Student: The target is ribosome-binding factor A from Fulvimarina manganoxydans: MRDDMDRIETLIRSRIEEDFTNVPIVRVDVKPDTDEDGEDILWVRVIFDGQPADLDRRAVLKSIGRLRDVLEDIDVYDFPVISFASLADVHAASSA

The starting nanobody is: EVQLVESGGGLVQAGGSLRLSCVASGIRVKRHPIAWYRQPPGNERDWVATIVQRVTFYADSVKGRFTVSRDNAKNTLYLQMNSLEPEDTATYYCWDHDSDIWGQGTLVTVSS

Tutor: All structures and binding effects here are computed, not measured, with designs judged by a model's score for the interface.

Student: Numbering each chain sequentially, what does P33F/V55I do to the nanobody?

Tutor: It is predicted to bind far worse, so the starting design remains the baseline. There, binder Pro33 rests on target Leu61, and binder Val55 on target Val60 and Phe84. The mutant has no reliable placement. Larger side chains may crowd these contacts, but neither mutation can be singled out.

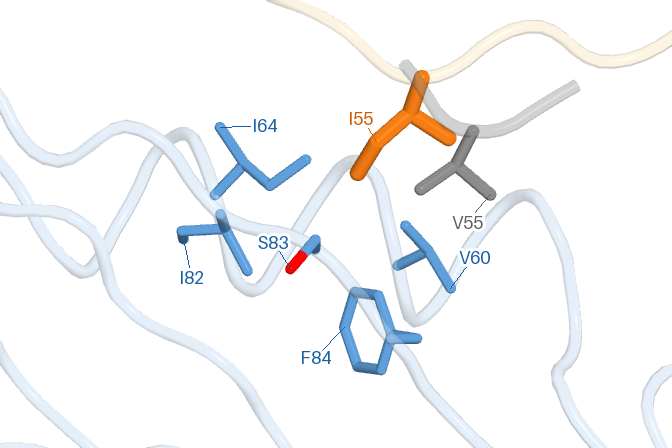
V55I beside target Val60, Ile82 and Phe84, with the old side chain gray, the new one orange and target residues blue. These views use one predicted model apiece and draw its polar contacts as dashes; the text goes by what most predictions agree on, which may be fewer bonds.

Student: What about K30H?

Tutor: The modelled interface deteriorates sharply. Lys30 in CDR1 forms salt bridges with target Asp35, Glu36 and Asp37, whereas with histidine the binder's position is uncertain. Shorter and mostly neutral, histidine probably cannot satisfy this acidic patch.

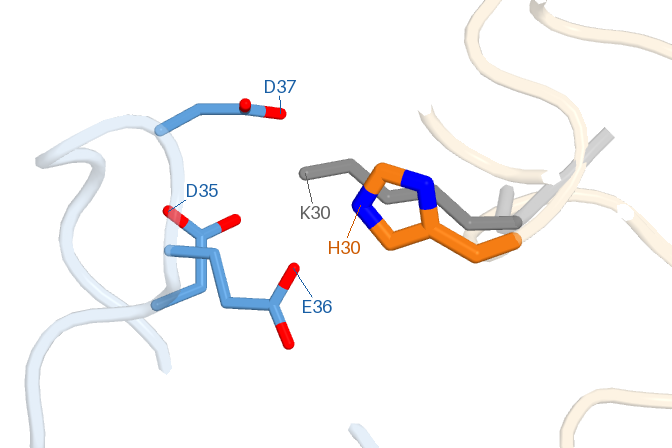
K30H with target Asp35, Glu36 and Asp37.

Student: How does V55P fare?

Tutor: It is predicted to bind better and becomes the baseline. In CDR2, Pro55 keeps valine's contact with target Phe84 but leaves Val60. Binder Gln53 loses its hydrogen bonds to the target backbone, while binder Arg54 gains a backbone-to-backbone bond with target Ile82 and touches Ser83. Proline's rigidity may shape the loop to lie along that strand.

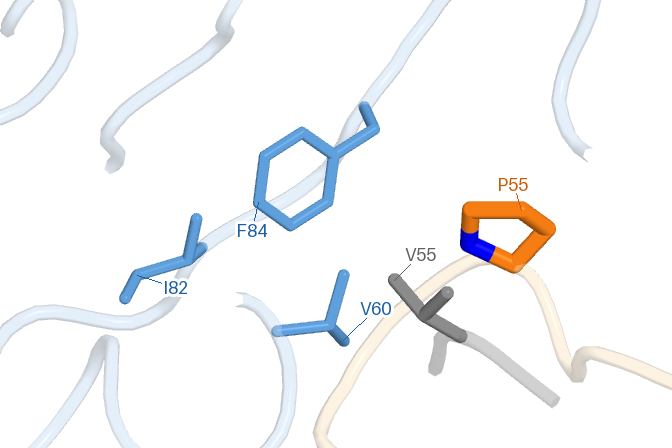
V55P with target Val60, Ile82 and Phe84.

Student: And R28H/P33G/F57V?

Tutor: That is far inferior by the score. In the baseline, binder Arg28 pairs with target Glu39, Pro33 meets target Leu61 and Ile64, and Phe57 covers target Pro52, Leu55 and Val60. No dependable complex emerges for the mutant. Removing charge and nonpolar surface together may be too costly.

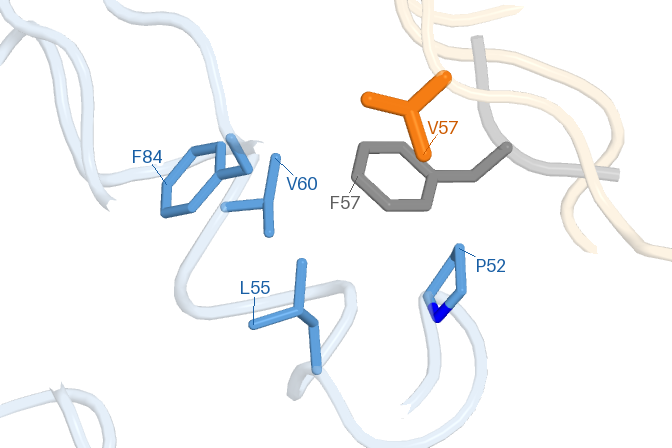
F57V with target Pro52, Leu55, Val60 and Phe84.

Student: What happens with R31Y/P33S?

Tutor: Predicted binding is much worse. Binder Arg31 bridges to target Asp35 and Glu39 and leans on Phe79. Tyrosine lacks its charge, and serine offers the target helix less nonpolar surface than proline. Either could matter, but the new contacts are too uncertain to read.

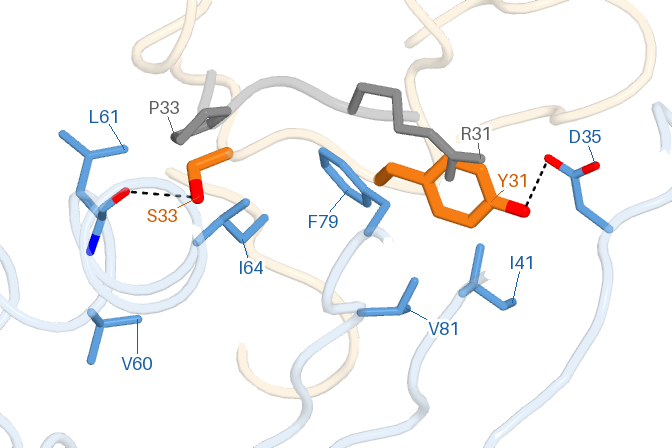
R31Y/P33S with target Asp35, Leu61, Ile64 and Phe79.

Student: What does T50E do?

Tutor: The modelled interface deteriorates. Binder Thr50 touches target Leu61; glutamate keeps that contact and adds packing and a salt bridge with target Arg57. Those gains don't explain the result, though stripping water from a carboxylate beside leucine may cost more than the bridge repays.

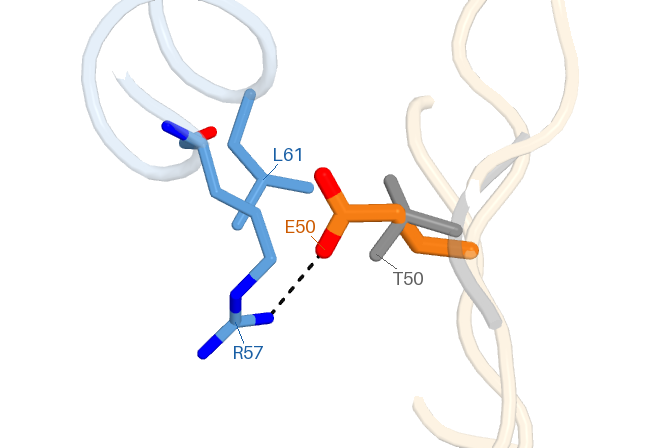
T50E with target Arg57 and Leu61.

Student: How about R28S/P33T/T50I?

Tutor: By the score, it is much inferior. Binder Ser28 loses the salt bridge to target Glu39, and Thr33 keeps target Ile64 but not Leu61. Binder Ile50 adds contact with target Arg57, yet elsewhere CDR2 loses packing by Val52 and the backbone bond to target Ile82. The losses seem to outweigh the gains.

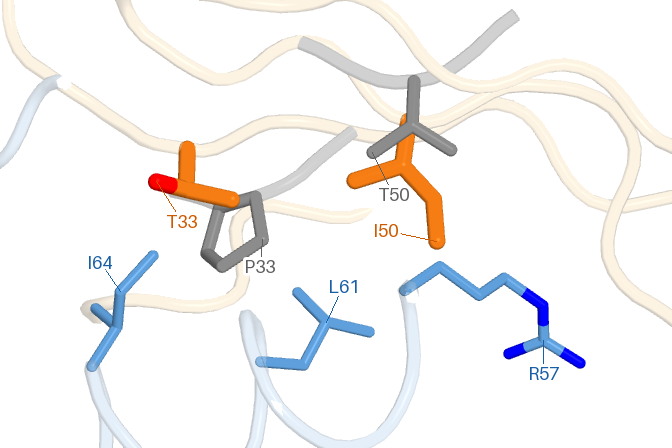
T50I/P33T with target Arg57, Leu61 and Ile64.

Student: What comes of V29L/R54E?

Tutor: It is predicted to bind far worse. Binder Val29 has no consistent target contact, while Arg54 shares backbone hydrogen bonds with target Ile82 and Phe84 and touches Ser83. The mutant cannot be placed with confidence, and this pair alone doesn't show which mutation matters.

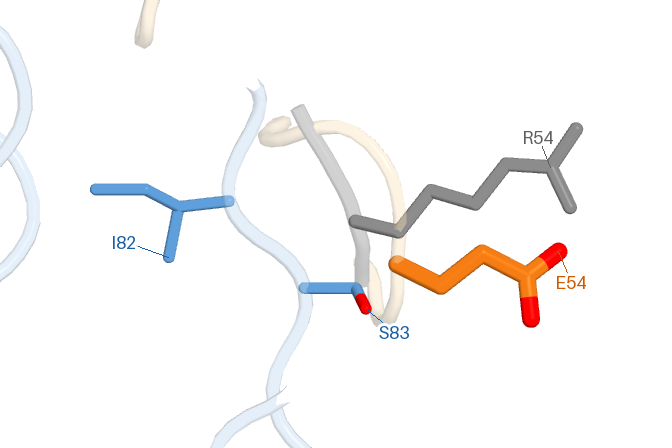
R54E with target Ile82 and Ser83.

Student: And R54E by itself?

Tutor: The modelled interface again deteriorates greatly, so this mutation is enough. Arginine's pairing along the strand gives way to an uncertain arrangement. Glutamate has the same backbone groups, which suggests a side-chain problem, perhaps negative charge on a binder facing an acidic target.

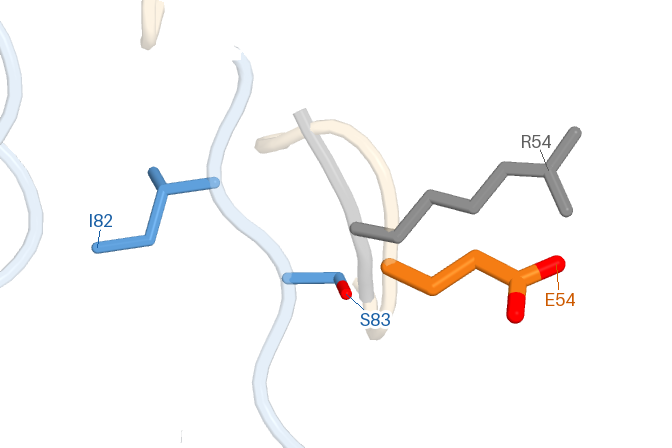
R54E beside target Ile82 and Ser83.

Student: What about R28D/K30S/T50W?

Tutor: It is far inferior by the score. Binder Arg28 and Lys30 normally pair with target Glu39 and Asp35 through Asp37; this design reverses one charge and removes the other. It also replaces the small threonine beside target Leu61 with a bulky ring. Any of these could explain why no convincing complex is found.

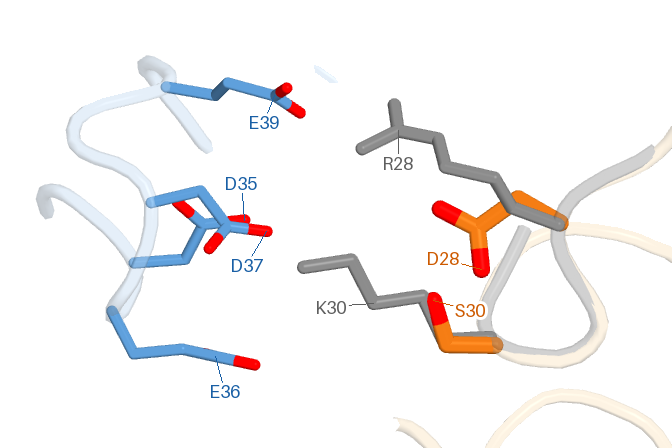
K30S/R28D laid onto the baseline's pose, with target Asp35, Glu36, Asp37 and Glu39.

Student: How does V29I/Q53W/R54Q do?

Tutor: The modelled interface improves, and these mutations join V55P in the baseline. Binder Gln53 touches target Ile64, Val81 and Ile82, whereas Trp53 lies against target Trp43 and Val81, plausibly a good setting for an aromatic ring. Binder Gln54 keeps only the backbone bond to target Phe84, so a positive charge there seems dispensable. Binder Ile29, like valine, makes no lasting contact. No single mutation can take the credit.

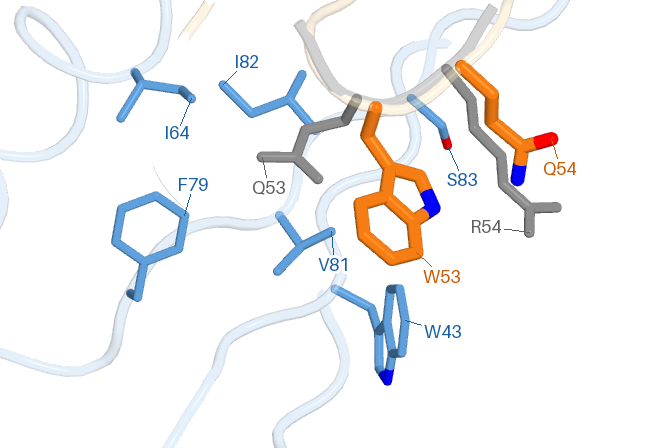
Q53W/R54Q with target Trp43, Val81, Ile82 and Ser83.

Student: What is the effect of R31Q/P55S?

Tutor: The design is predicted to bind worse. Binder Gln31 still touches target Phe79 but loses the salt bridges to Asp35 and Glu39. Binder Ser55 trades packing against target Phe84 for a hydrogen bond to its backbone, while binder Gln54 loses its own bond there. Lost charge or a looser loop could be responsible.

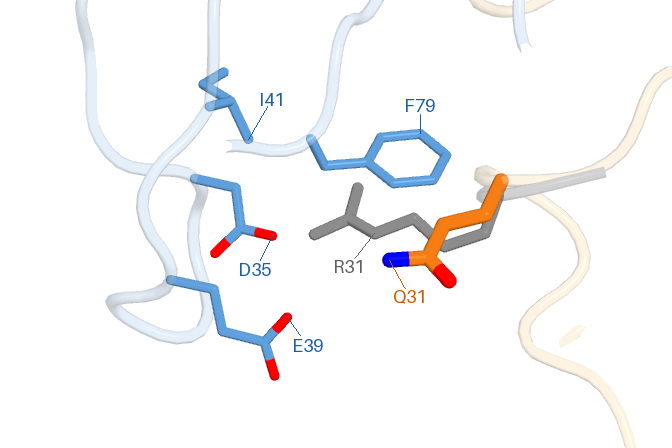
R31Q with target Asp35, Glu39, Ile41 and Phe79.

Student: And I34L?

Tutor: The modelled interface deteriorates markedly. Neither side chain at binder position 34 consistently touches the target, so direct contacts don't explain it. Despite some gains elsewhere, CDR2 loses contacts with target Pro52, Val60 and Phe84. Isoleucine may support the binding loops from within the nanobody.

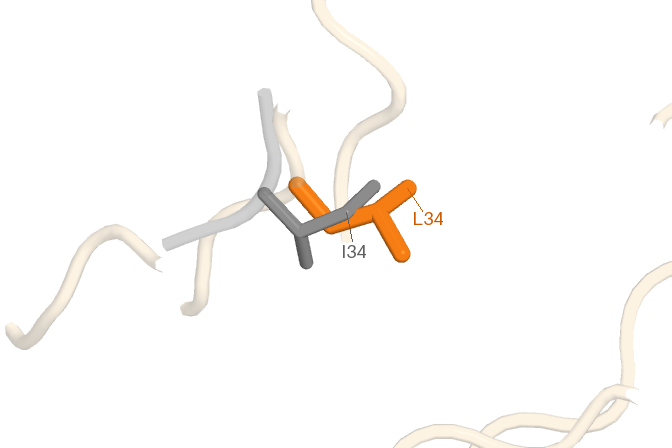
I34L, with no target residue near enough to draw.

Student: What does K30N/V52K/H97D give?

Tutor: Far worse predicted binding. In the baseline, binder Lys30 engages the acidic patch, Val52 sits against target Val60 and Ile64, and His97 in CDR3 meets target Leu61 and Lys62. The mutant's placement is unresolved. It removes a paired charge and puts new ones beside nonpolar residues, all plausibly unfavorable.

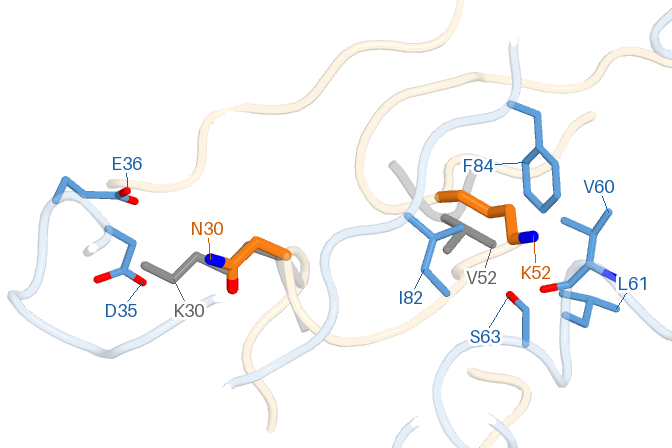
V52K/K30N laid onto the baseline's pose, with target Asp35, Glu36, Val60 and Leu61.

Student: How about P33S/H97K?

Tutor: The score rates it far inferior. Binder Ser33 touches target Leu61 and hydrogen-bonds to its backbone, but lacks proline's contact with target Ile64. Binder Lys97 keeps histidine's partners, target Leu61 and Lys62. Losing proline's shape or bringing two lysines together might account for the decline.

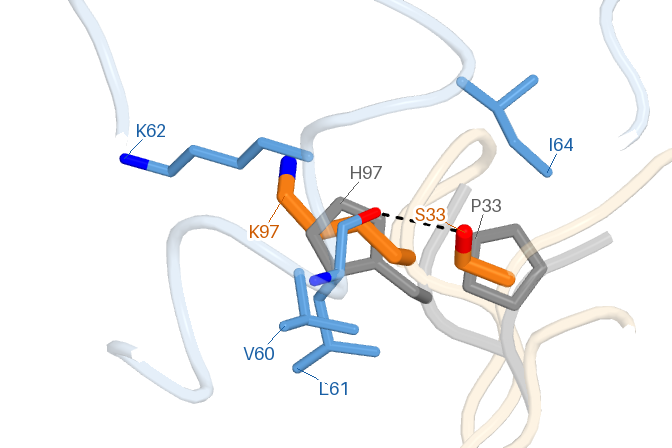
P33S/H97K with target Val60, Leu61, Lys62 and Ile64.

Student: What happens with W53D/F57L?

Tutor: It is predicted to bind much worse. Binder Asp53 touches target Val81 and Ser83 but loses Trp43, and binder Val52 leaves target Ile64. Binder Leu57 keeps phenylalanine's partners and adds target Arg57. The contacts cast suspicion on the small, charged aspartate, though it isn't tested alone.

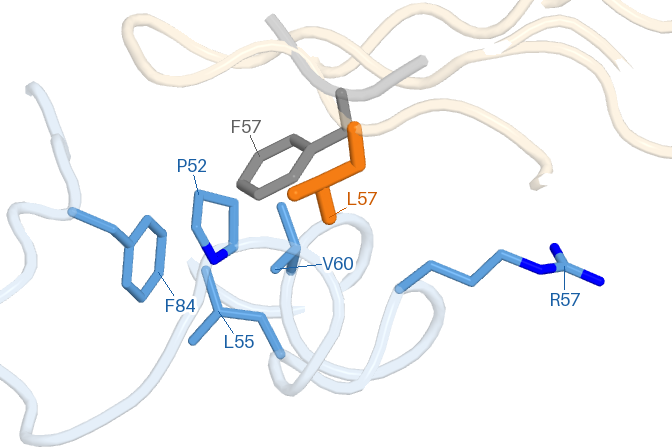
F57L with target Pro52, Leu55, Arg57 and Val60.

Student: And T50P/V52D/H97E?

Tutor: The modelled interface deteriorates severely, and the binder shifts. Its Pro50 and Asp52 no longer hold the target helix at Val60, Leu61 and Ile64. Binder Glu97 gains a salt bridge with target Lys62, but the tryptophan pairing and the backbone bond to target Phe84 disappear. Disrupted CDR2 packing is a likely cause.

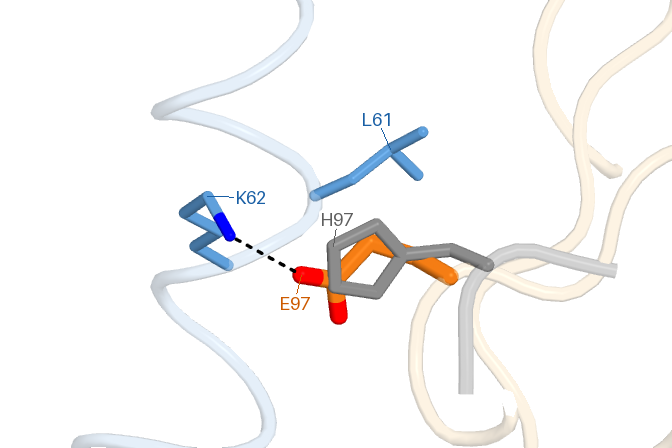
H97E with target Leu61 and Lys62.

Student: What about T50Q/F57L?

Tutor: It is superior by the score and becomes the baseline. Binder Gln50 keeps threonine's contact with target Leu61, and also packs against target Arg57 and hydrogen-bonds to its backbone. Binder Leu57 exchanges target Leu55 for Arg57 while retaining Pro52 and Val60, and binder Trp53 extends onto target Ile82 and Ser83. Glutamine may offer glutamate's reach without the cost of its charge, but the two mutations' shares are unknown.

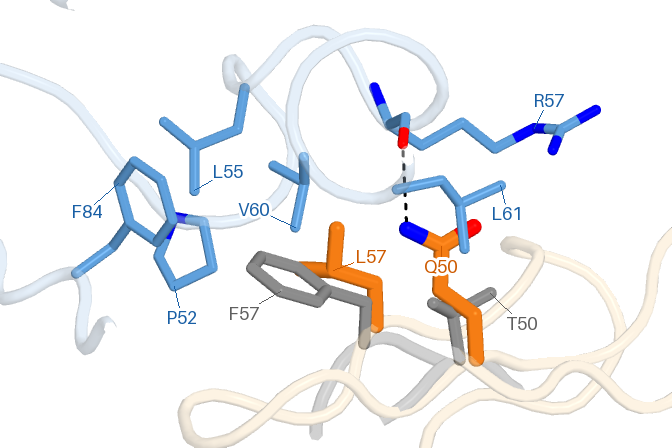
F57L/T50Q with target Pro52, Leu55, Arg57, Val60 and Leu61.

Student: Which design is best overall?

Tutor: The one carrying V29I/T50Q/Q53W/R54Q/V55P/F57L, which has a confidently modelled interface and is predicted to bind far better than the start: EVQLVESGGGLVQAGGSLRLSCVASGIRIKRHPIAWYRQPPGNERDWVAQIVWQPTLYADSVKGRFTVSRDNAKNTLYLQMNSLEPEDTATYYCWDHDSDIWGQGTLVTVSS

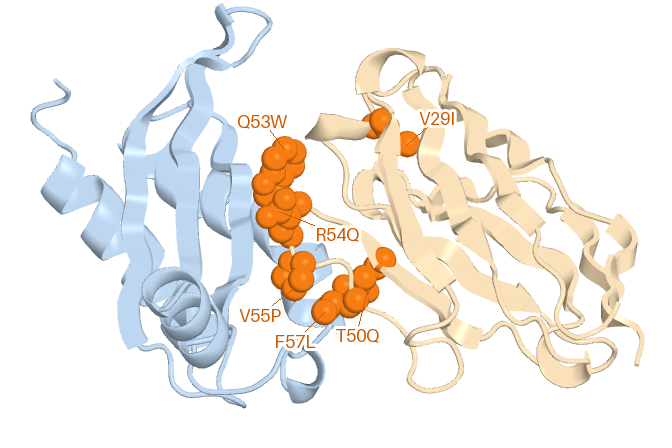
The whole final complex, with the target pale blue, the binder pale orange and side chains that differ from the start as orange spheres.

Student: So what does this target want from a binder?

Tutor: The predictions favor positive CDR1 side chains, Arg28, Lys30 and Arg31, facing target Asp35, Glu36, Asp37 and Glu39. The evidence is cleanest for Lys30, the only one mutated alone.

Against the target helix around Val60, Leu61 and Ile64, they favor nonpolar packing from binder Pro33, Val52 and Leu57, with His97 alongside and neutral Gln50 reaching the backbone of target Arg57. Along the target strands, they favor aromatic Trp53 against target Trp43 and Val81, a backbone bond from binder position 54 to target Phe84, and rigid Pro55 next in the loop.

They disfavor removing CDR1's positive charges, placing acidic residues at binder position 50 or 54 and probably 52 or 53, and disturbing binder Ile34. Replacing binder Pro33 also looks risky, although it only ever changes with other mutations. An added salt bridge or hydrogen bond is no assurance of better predicted binding, especially when existing packing or backbone pairing is lost.